Tuning a helical minibinder against a PilT domain protein

The starting design was a 63-residue minibinder whose three helices lay against a mostly helical face of a PilT domain protein from the Patescibacteria group. All structures and binding outcomes here were predicted by computer, not measured.

Target sequence: MNFLPRISLRRKMKKVIPDTNVFLRFILNDLPRQADKAEQLFIKAKRGKTELYVPQIVIFEIQFVLDKYYGFSRLEIVGKLKTIISSTYLVVQDRAAFIKALDHYETGKIGFVDAFLIKLAEEEDAQMYSFDKGLSREYVNSV

Starting binder sequence: MTRAERRALARELLRFADRSNPLVEDLIDDKSGGDPALRARLEREWESVRRKARRRLLAEIAQ

Predicted structure:
């Protein structure tokens, strides 16, 4: 089990990376007992009792399953993924890029992972530009 | 985040992405229903997803 580094001196909070099935049971609600367990975990996160982290690969796994196993349409997949990606009580890796990727995926013909990588690169370019003029980020090349 | 912190995060995420995860494999098995051509196609599609996700993380580590 691997965790994100913690820099804060604040009280330690339990950090959890829920398995991808937890999100699927919640989204699909096709197995009521398991969906209830997933909801109970999310309630803890809403109350600040635990920190639930959602890595990029988990979101890709959810999309792949919804698309290839269940056969949902792009529009349906976007709606279902939004329930995870937009939830502020979850710590979603690269949330802003994912939100933009959902819009791009819905209206385009490219795959979801490619849509995300495009939007992530655009986000990184915008950040680099804001540091570009008068800043020494690339000059310092500091660590 | 600092550059060092971004690299450390990318390494942790790469280890997680490479974890043993039967979810996708089990679902491909079930969906393919013993059809080897369908299984091979779904496996290639998933490996393409994994490769793209890993490539981004590897680039962050090498930075």

Binder helix 1 rested near target I17, P55 and Q93, and helix 2 covered target F64, V65 and Y69. Helix 3 ran from target K68, across the hydrophobic I57 and F60, to E124. Each mutant was built on the current lead, initially this design, and compared with it.

The first mutant was N21S/D30K/K31I. Binder N21 had hydrogen-bonded to target E61, while D30 bonded to target Y69 and K31 leaned on that ring. Computed binding went down sharply. S21 kept its bond, K30 lost its own, and I31 met target K68 and Y69. Placing a lysine near target K68 may have been unfavorable, though no change was tested alone.

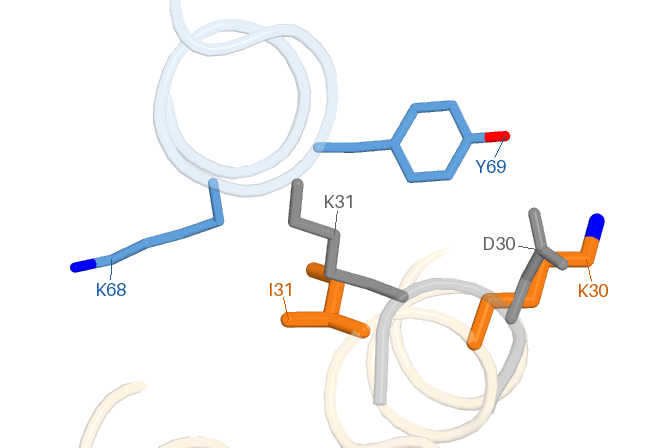
Binder K31I and D30K beside target K68 and Y69, with old side chains gray, new ones orange and target residues blue. Here and below, any dashes link polar atoms that lie close in one sampled model; the text goes by what most predictions agree on, which may be fewer bonds.

L9M/R15V/K31D altered a leucine touching target L4, an arginine with no steady partner, and the lysine on target Y69. The predicted loss was large. The binder could not be placed reliably, leaving no contacts to explain why.

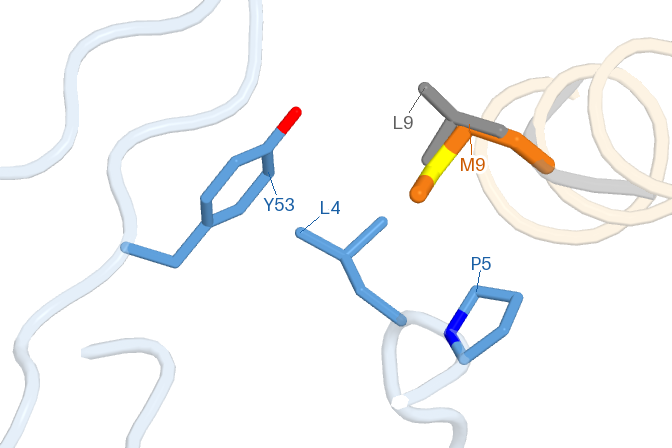
Binder L9M, laid onto the earlier pose, near target L4, P5 and Y53.

In W46Y/A53V/E60Q, the old tryptophan had spanned target I57, F60, E61 and F64, the alanine had touched target F60, and the glutamate had no lasting contact. The modelled interface improved, making this the current lead. Binder Y46 hydrogen-bonded to target E61 and still met F64, V53 covered target I57 and F60, and Q60 grazed target Q93. The tyrosine plausibly supplied a polar partner while the valine took over the hydrophobic surface it vacated.

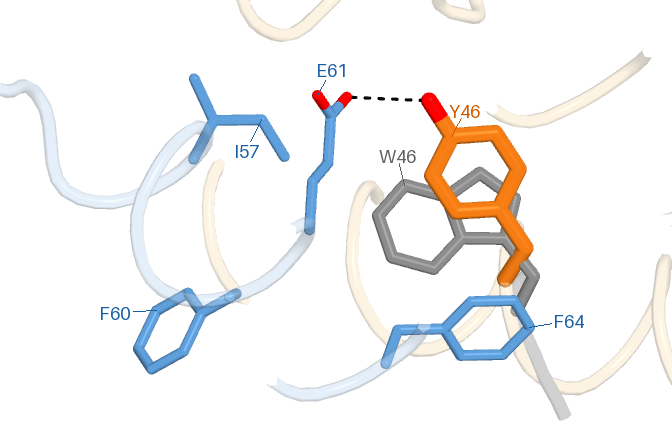
Binder W46Y among target I57, F60, E61 and F64.

L9E/L13A replaced two helix 1 leucines that now lay against target Y53, with L13 also on target P55. Computed binding went up, and both changes were kept. Binder E9 rested on target Y53 and Q93, while A13 only brushed target P55 and Q93. This partly polar edge may have had little use for a pair of greasy side chains.

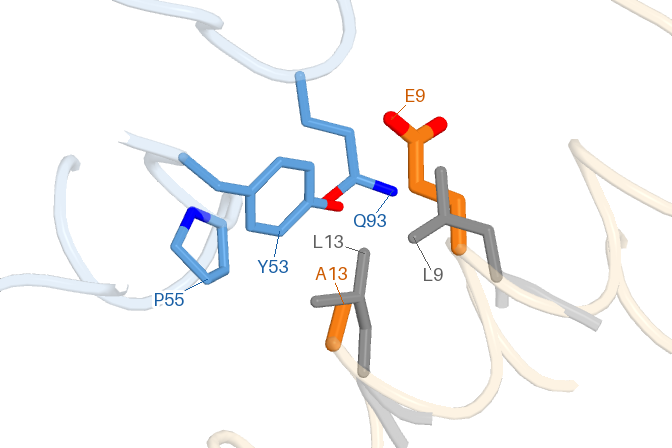
Binder L13A and L9E near target Y53, P55 and Q93.

Next came R50L/R56Y. Binder R50 had touched target I57, and R56 had lain along target L117 and L120 with a salt bridge to E124. The result was a predicted loss. The packing survived, but Y56 offered target E124 a hydrogen bond in place of the bridge. The rigid ring may have fitted poorly, or the loss of R50 may have mattered.

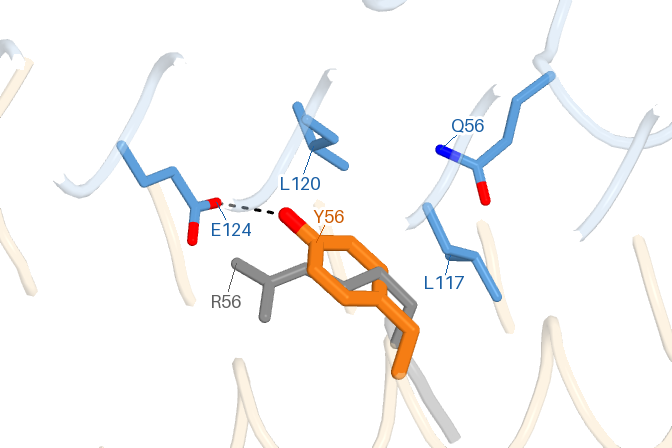
Binder R56Y with target Q56, L117, L120 and E124.

A17K/V24M/Y46K changed the alanine on target I57 and two residues that met target E61 and F64. The modelled interface deteriorated badly, and no dependable pose emerged. Burying lysines beside hydrophobic residues was probably costly, and methionine may have added crowding.

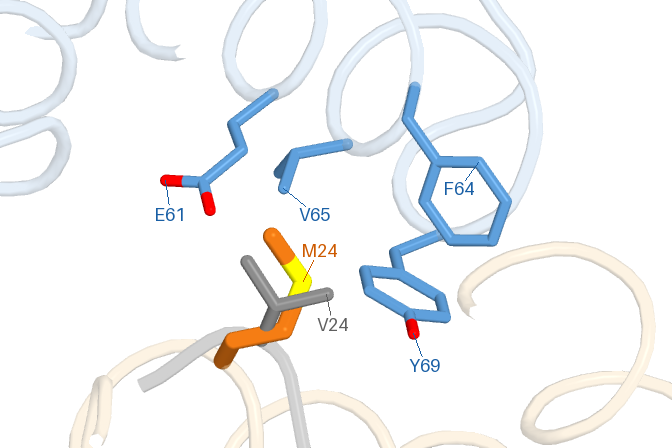
Binder V24M with target E61, F64, V65 and Y69.

S20T/V49I/R56N involved a loop serine without a steady contact, the valine on target F60 and V113, and the arginine bridging to target E124. A predicted gain made this the current lead. Binder T20 stayed free, I49 reached target F60 and F64, and N56 hydrogen-bonded to target Q56 while touching L117. Elsewhere, binder R6 gained a salt bridge to target D94. The larger isoleucine may have filled the space between the aromatic rings better, though its share could not be separated.

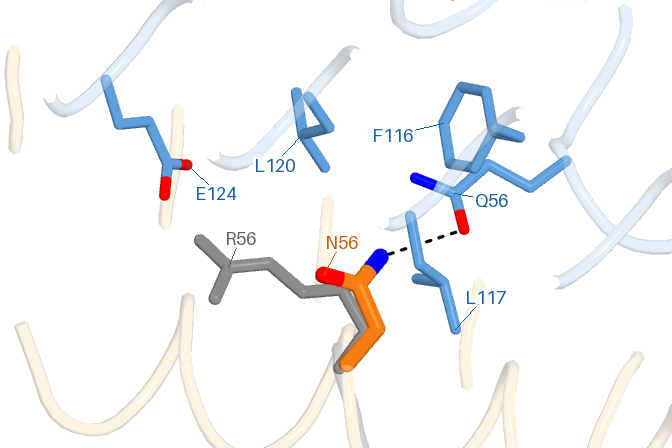
Binder R56N with target Q56, L117, L120 and E124.

E9R/D30N replaced the binder acids that hydrogen-bonded to target Y53 and Y69, respectively. Computed binding held steady, so the current lead stayed. R9 formed a salt bridge with target E51 and a backbone hydrogen bond with Y53, while N30 scarcely reached target Y69. Neither negative charge appeared essential.

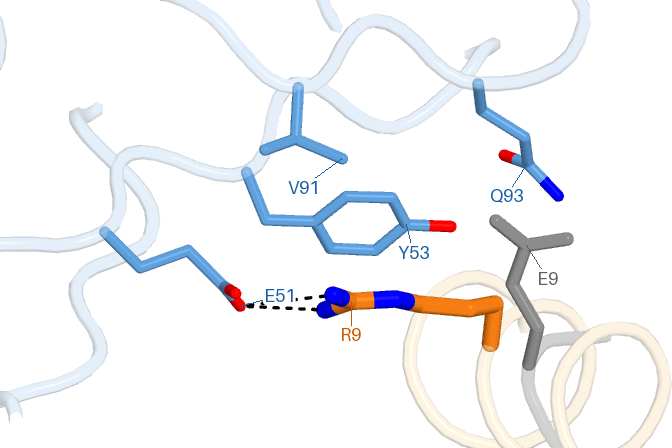
Binder E9R near target E51, Y53 and Q93.

L27M/I28V/V53I exchanged hydrophobic residues: L27 on target V65 and Y69, I28 on target F64, and V53 on target I57 and F60. The modelled interface was about as good as before, and the changes were dropped. M27 added target L24, V28 kept its partner, and I53 traded target I57 for V113, while binder N56 lost its hydrogen bond. These sites seemed to tolerate modest differences in size.

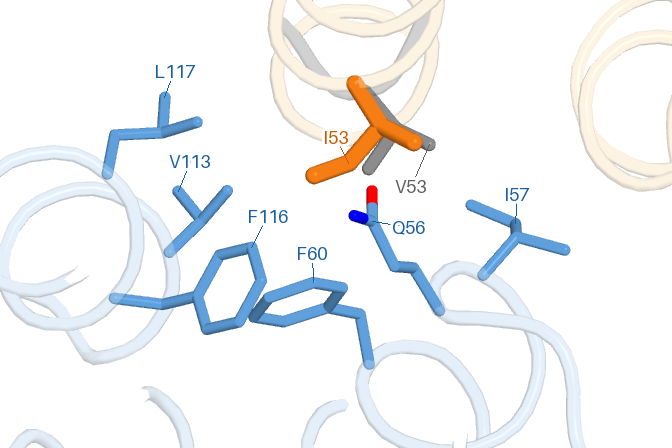
Binder V53I among target I57, F60 and V113.

In L23R/Y46F/N56L, the leucine had sat against target T20 and N21, while the tyrosine and asparagine had bonded to target E61 and Q56. Computed binding went down. R23 retained only target N21, and both hydrogen bonds vanished, although L56 nestled against target F116, L117 and L120. Since the previous mutant had shed the N56 bond harmlessly, the missing tyrosine hydroxyl or the new arginine seemed a likelier cause.

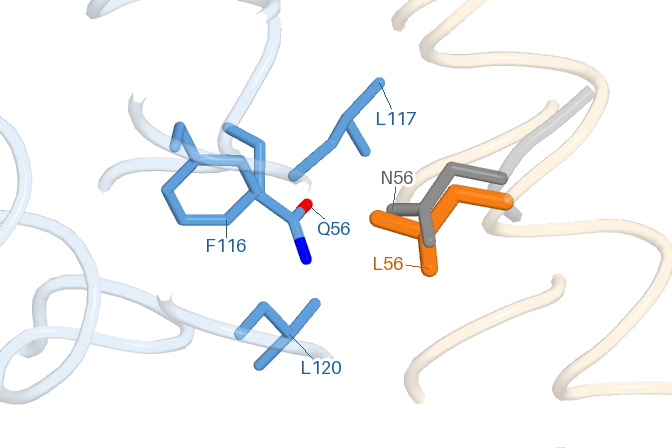
Binder N56L with target Q56, F116, L117 and L120.

E9D/L27Q/V53Q shortened the acid on target Y53 and put glutamines where the binder had covered target V65, Y69, I57 and F60. A large predicted loss followed, with no trustworthy placement of the binder. Polar amides were probably poor partners for those hydrophobic surfaces.

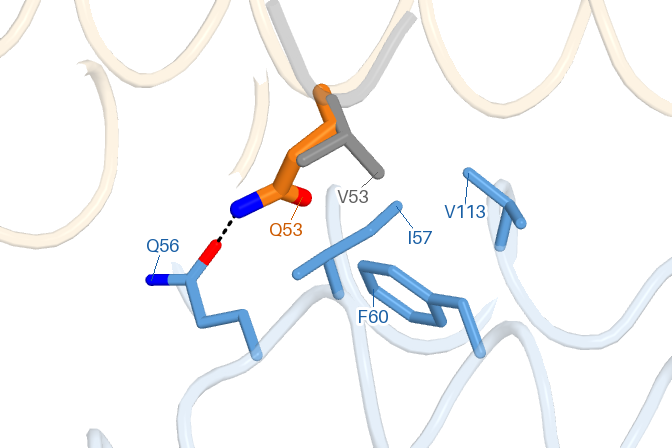
Binder V53Q with target Q56, I57, F60 and V113.

D30L/Q60L replaced the aspartate bonded to target Y69 and a glutamine loosely adjoining target Q56, Q93, D94 and L120. Computed binding was essentially unchanged, and neither change was kept. L30 only skimmed target Y69, as L60 did target Q56, again suggesting that the D30 bond was dispensable.

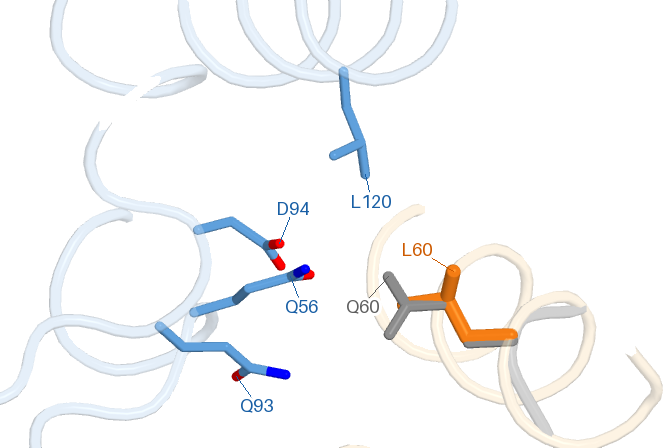
Binder Q60L near target Q56, Q93, D94 and L120.

With L23S/I49M/R50P, the changes fell on the leucine at target T20 and N21, the isoleucine on target F60 and F64, and an arginine just reaching target I57. The modelled interface deteriorated severely, and the pose became uncertain. Proline lacks a backbone amide hydrogen and may have disrupted helix 3.

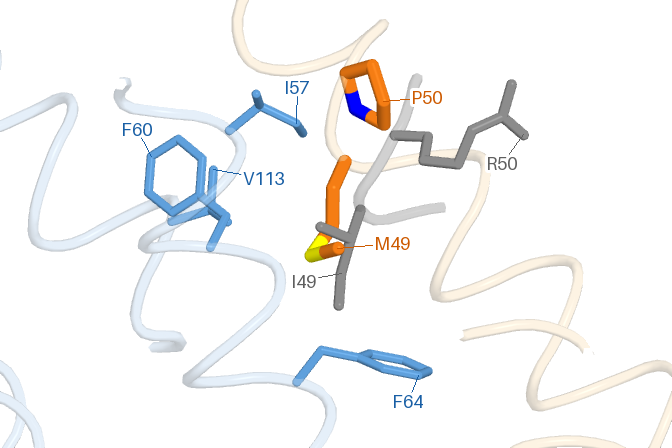
Binder I49M and R50P with target I57, F60, F64 and V113.

L23A/K52A trimmed that same leucine and a lysine that lay on target V113 and paired with D114. There was no clear predicted gain or loss, and the current lead remained. Both alanines made only glancing contacts, while binder I49 picked up target V113. Apparently neither long side chain was required.

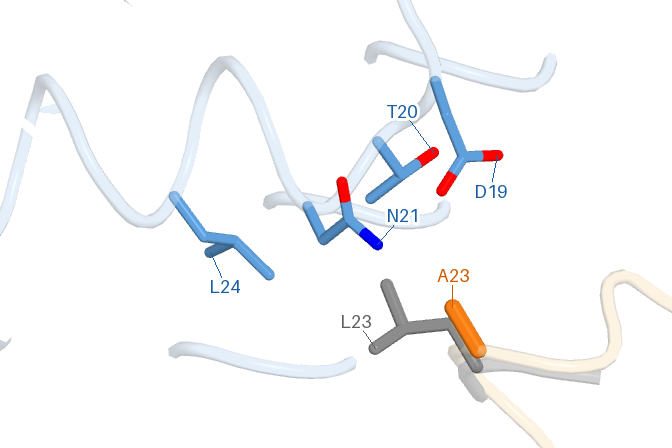
Binder L23A near target D19, T20, N21 and L24.

R6Y/F16W/L27F introduced new aromatic rings. Binder R6 had formed salt bridges with target D94 and E124, F16 had touched target I17, and L27 had covered target V65 and Y69. Computed binding stayed about level, and the mutant was set aside. Y6 hydrogen-bonded to target D94, W16 added target D19 and V58, and F27 added target L24 and Y70. The wider packing may merely have offset the lost bridges.

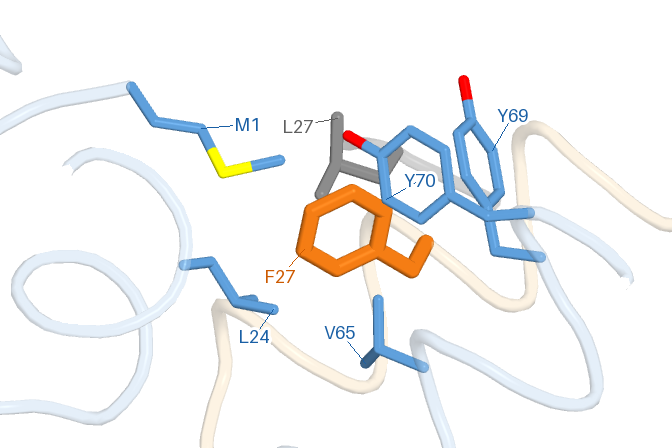
Binder L27F among target L24, V65, Y69 and Y70.

R6Y/L42E/E45Y combined the same arginine change with two at target K68, where binder L42 had packed and E45 had formed a salt bridge. Computed binding went down steeply. The binder shifted, none of the new residues found a steady partner, and binder D30 left target Y69. Because R6Y had been tolerated in other company, the changes around target K68 were the likelier cause.

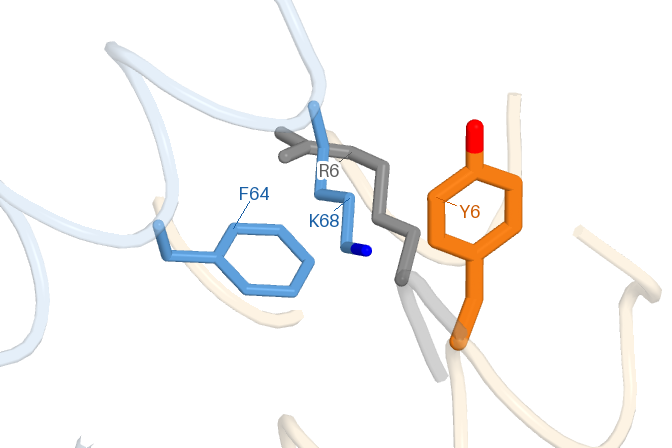
Binder R6Y, with the old binder laid onto the new pose and target F64 and K68 drawn.

The best design overall carried W46Y/A53V/E60Q, L9E/L13A and S20T/V49I/R56N. Its interface was confidently modelled, and its predicted gain over the start was large.

Final binder sequence: MTRAERRAEAREALRFADRTNPLVEDLIDDKSGGDPALRARLEREYESIRRKVRRNLLAQIAQ

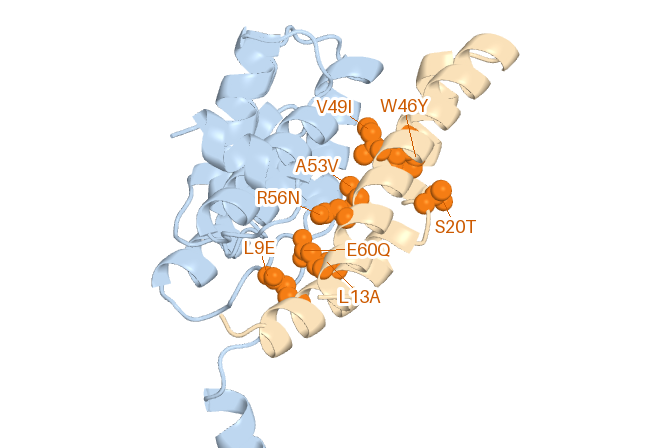
The final complex, with the target pale blue, the binder pale orange and side chains that differ from the start as orange spheres.

The predictions favored a hydrophobic center, with binder A17, V24, L27, I28, I49 and V53 covering target I57, F60, F64, V65 and Y69. Branched aliphatic side chains suited binder positions 49 and 53, while position 27 accepted leucine, methionine or phenylalanine. At binder position 46 they favored tyrosine, which could both pack on target F64 and join binder N21 in bonding to target E61. Since changes always came in groups, these preferences remained inferences.

Around that center, the predictions favored a long charged residue at binder position 9, a small one at 13, asparagine at 56, and keeping L42 and E45 beside target K68. Binder positions 23, 30, 52 and 60 could give up contacts at little computed cost. The changes to avoid were those that accompanied large predicted losses, notably lysine or glutamine in the hydrophobic center, proline within helix 3, replacement of binder K31, and removal of the partners of target K68.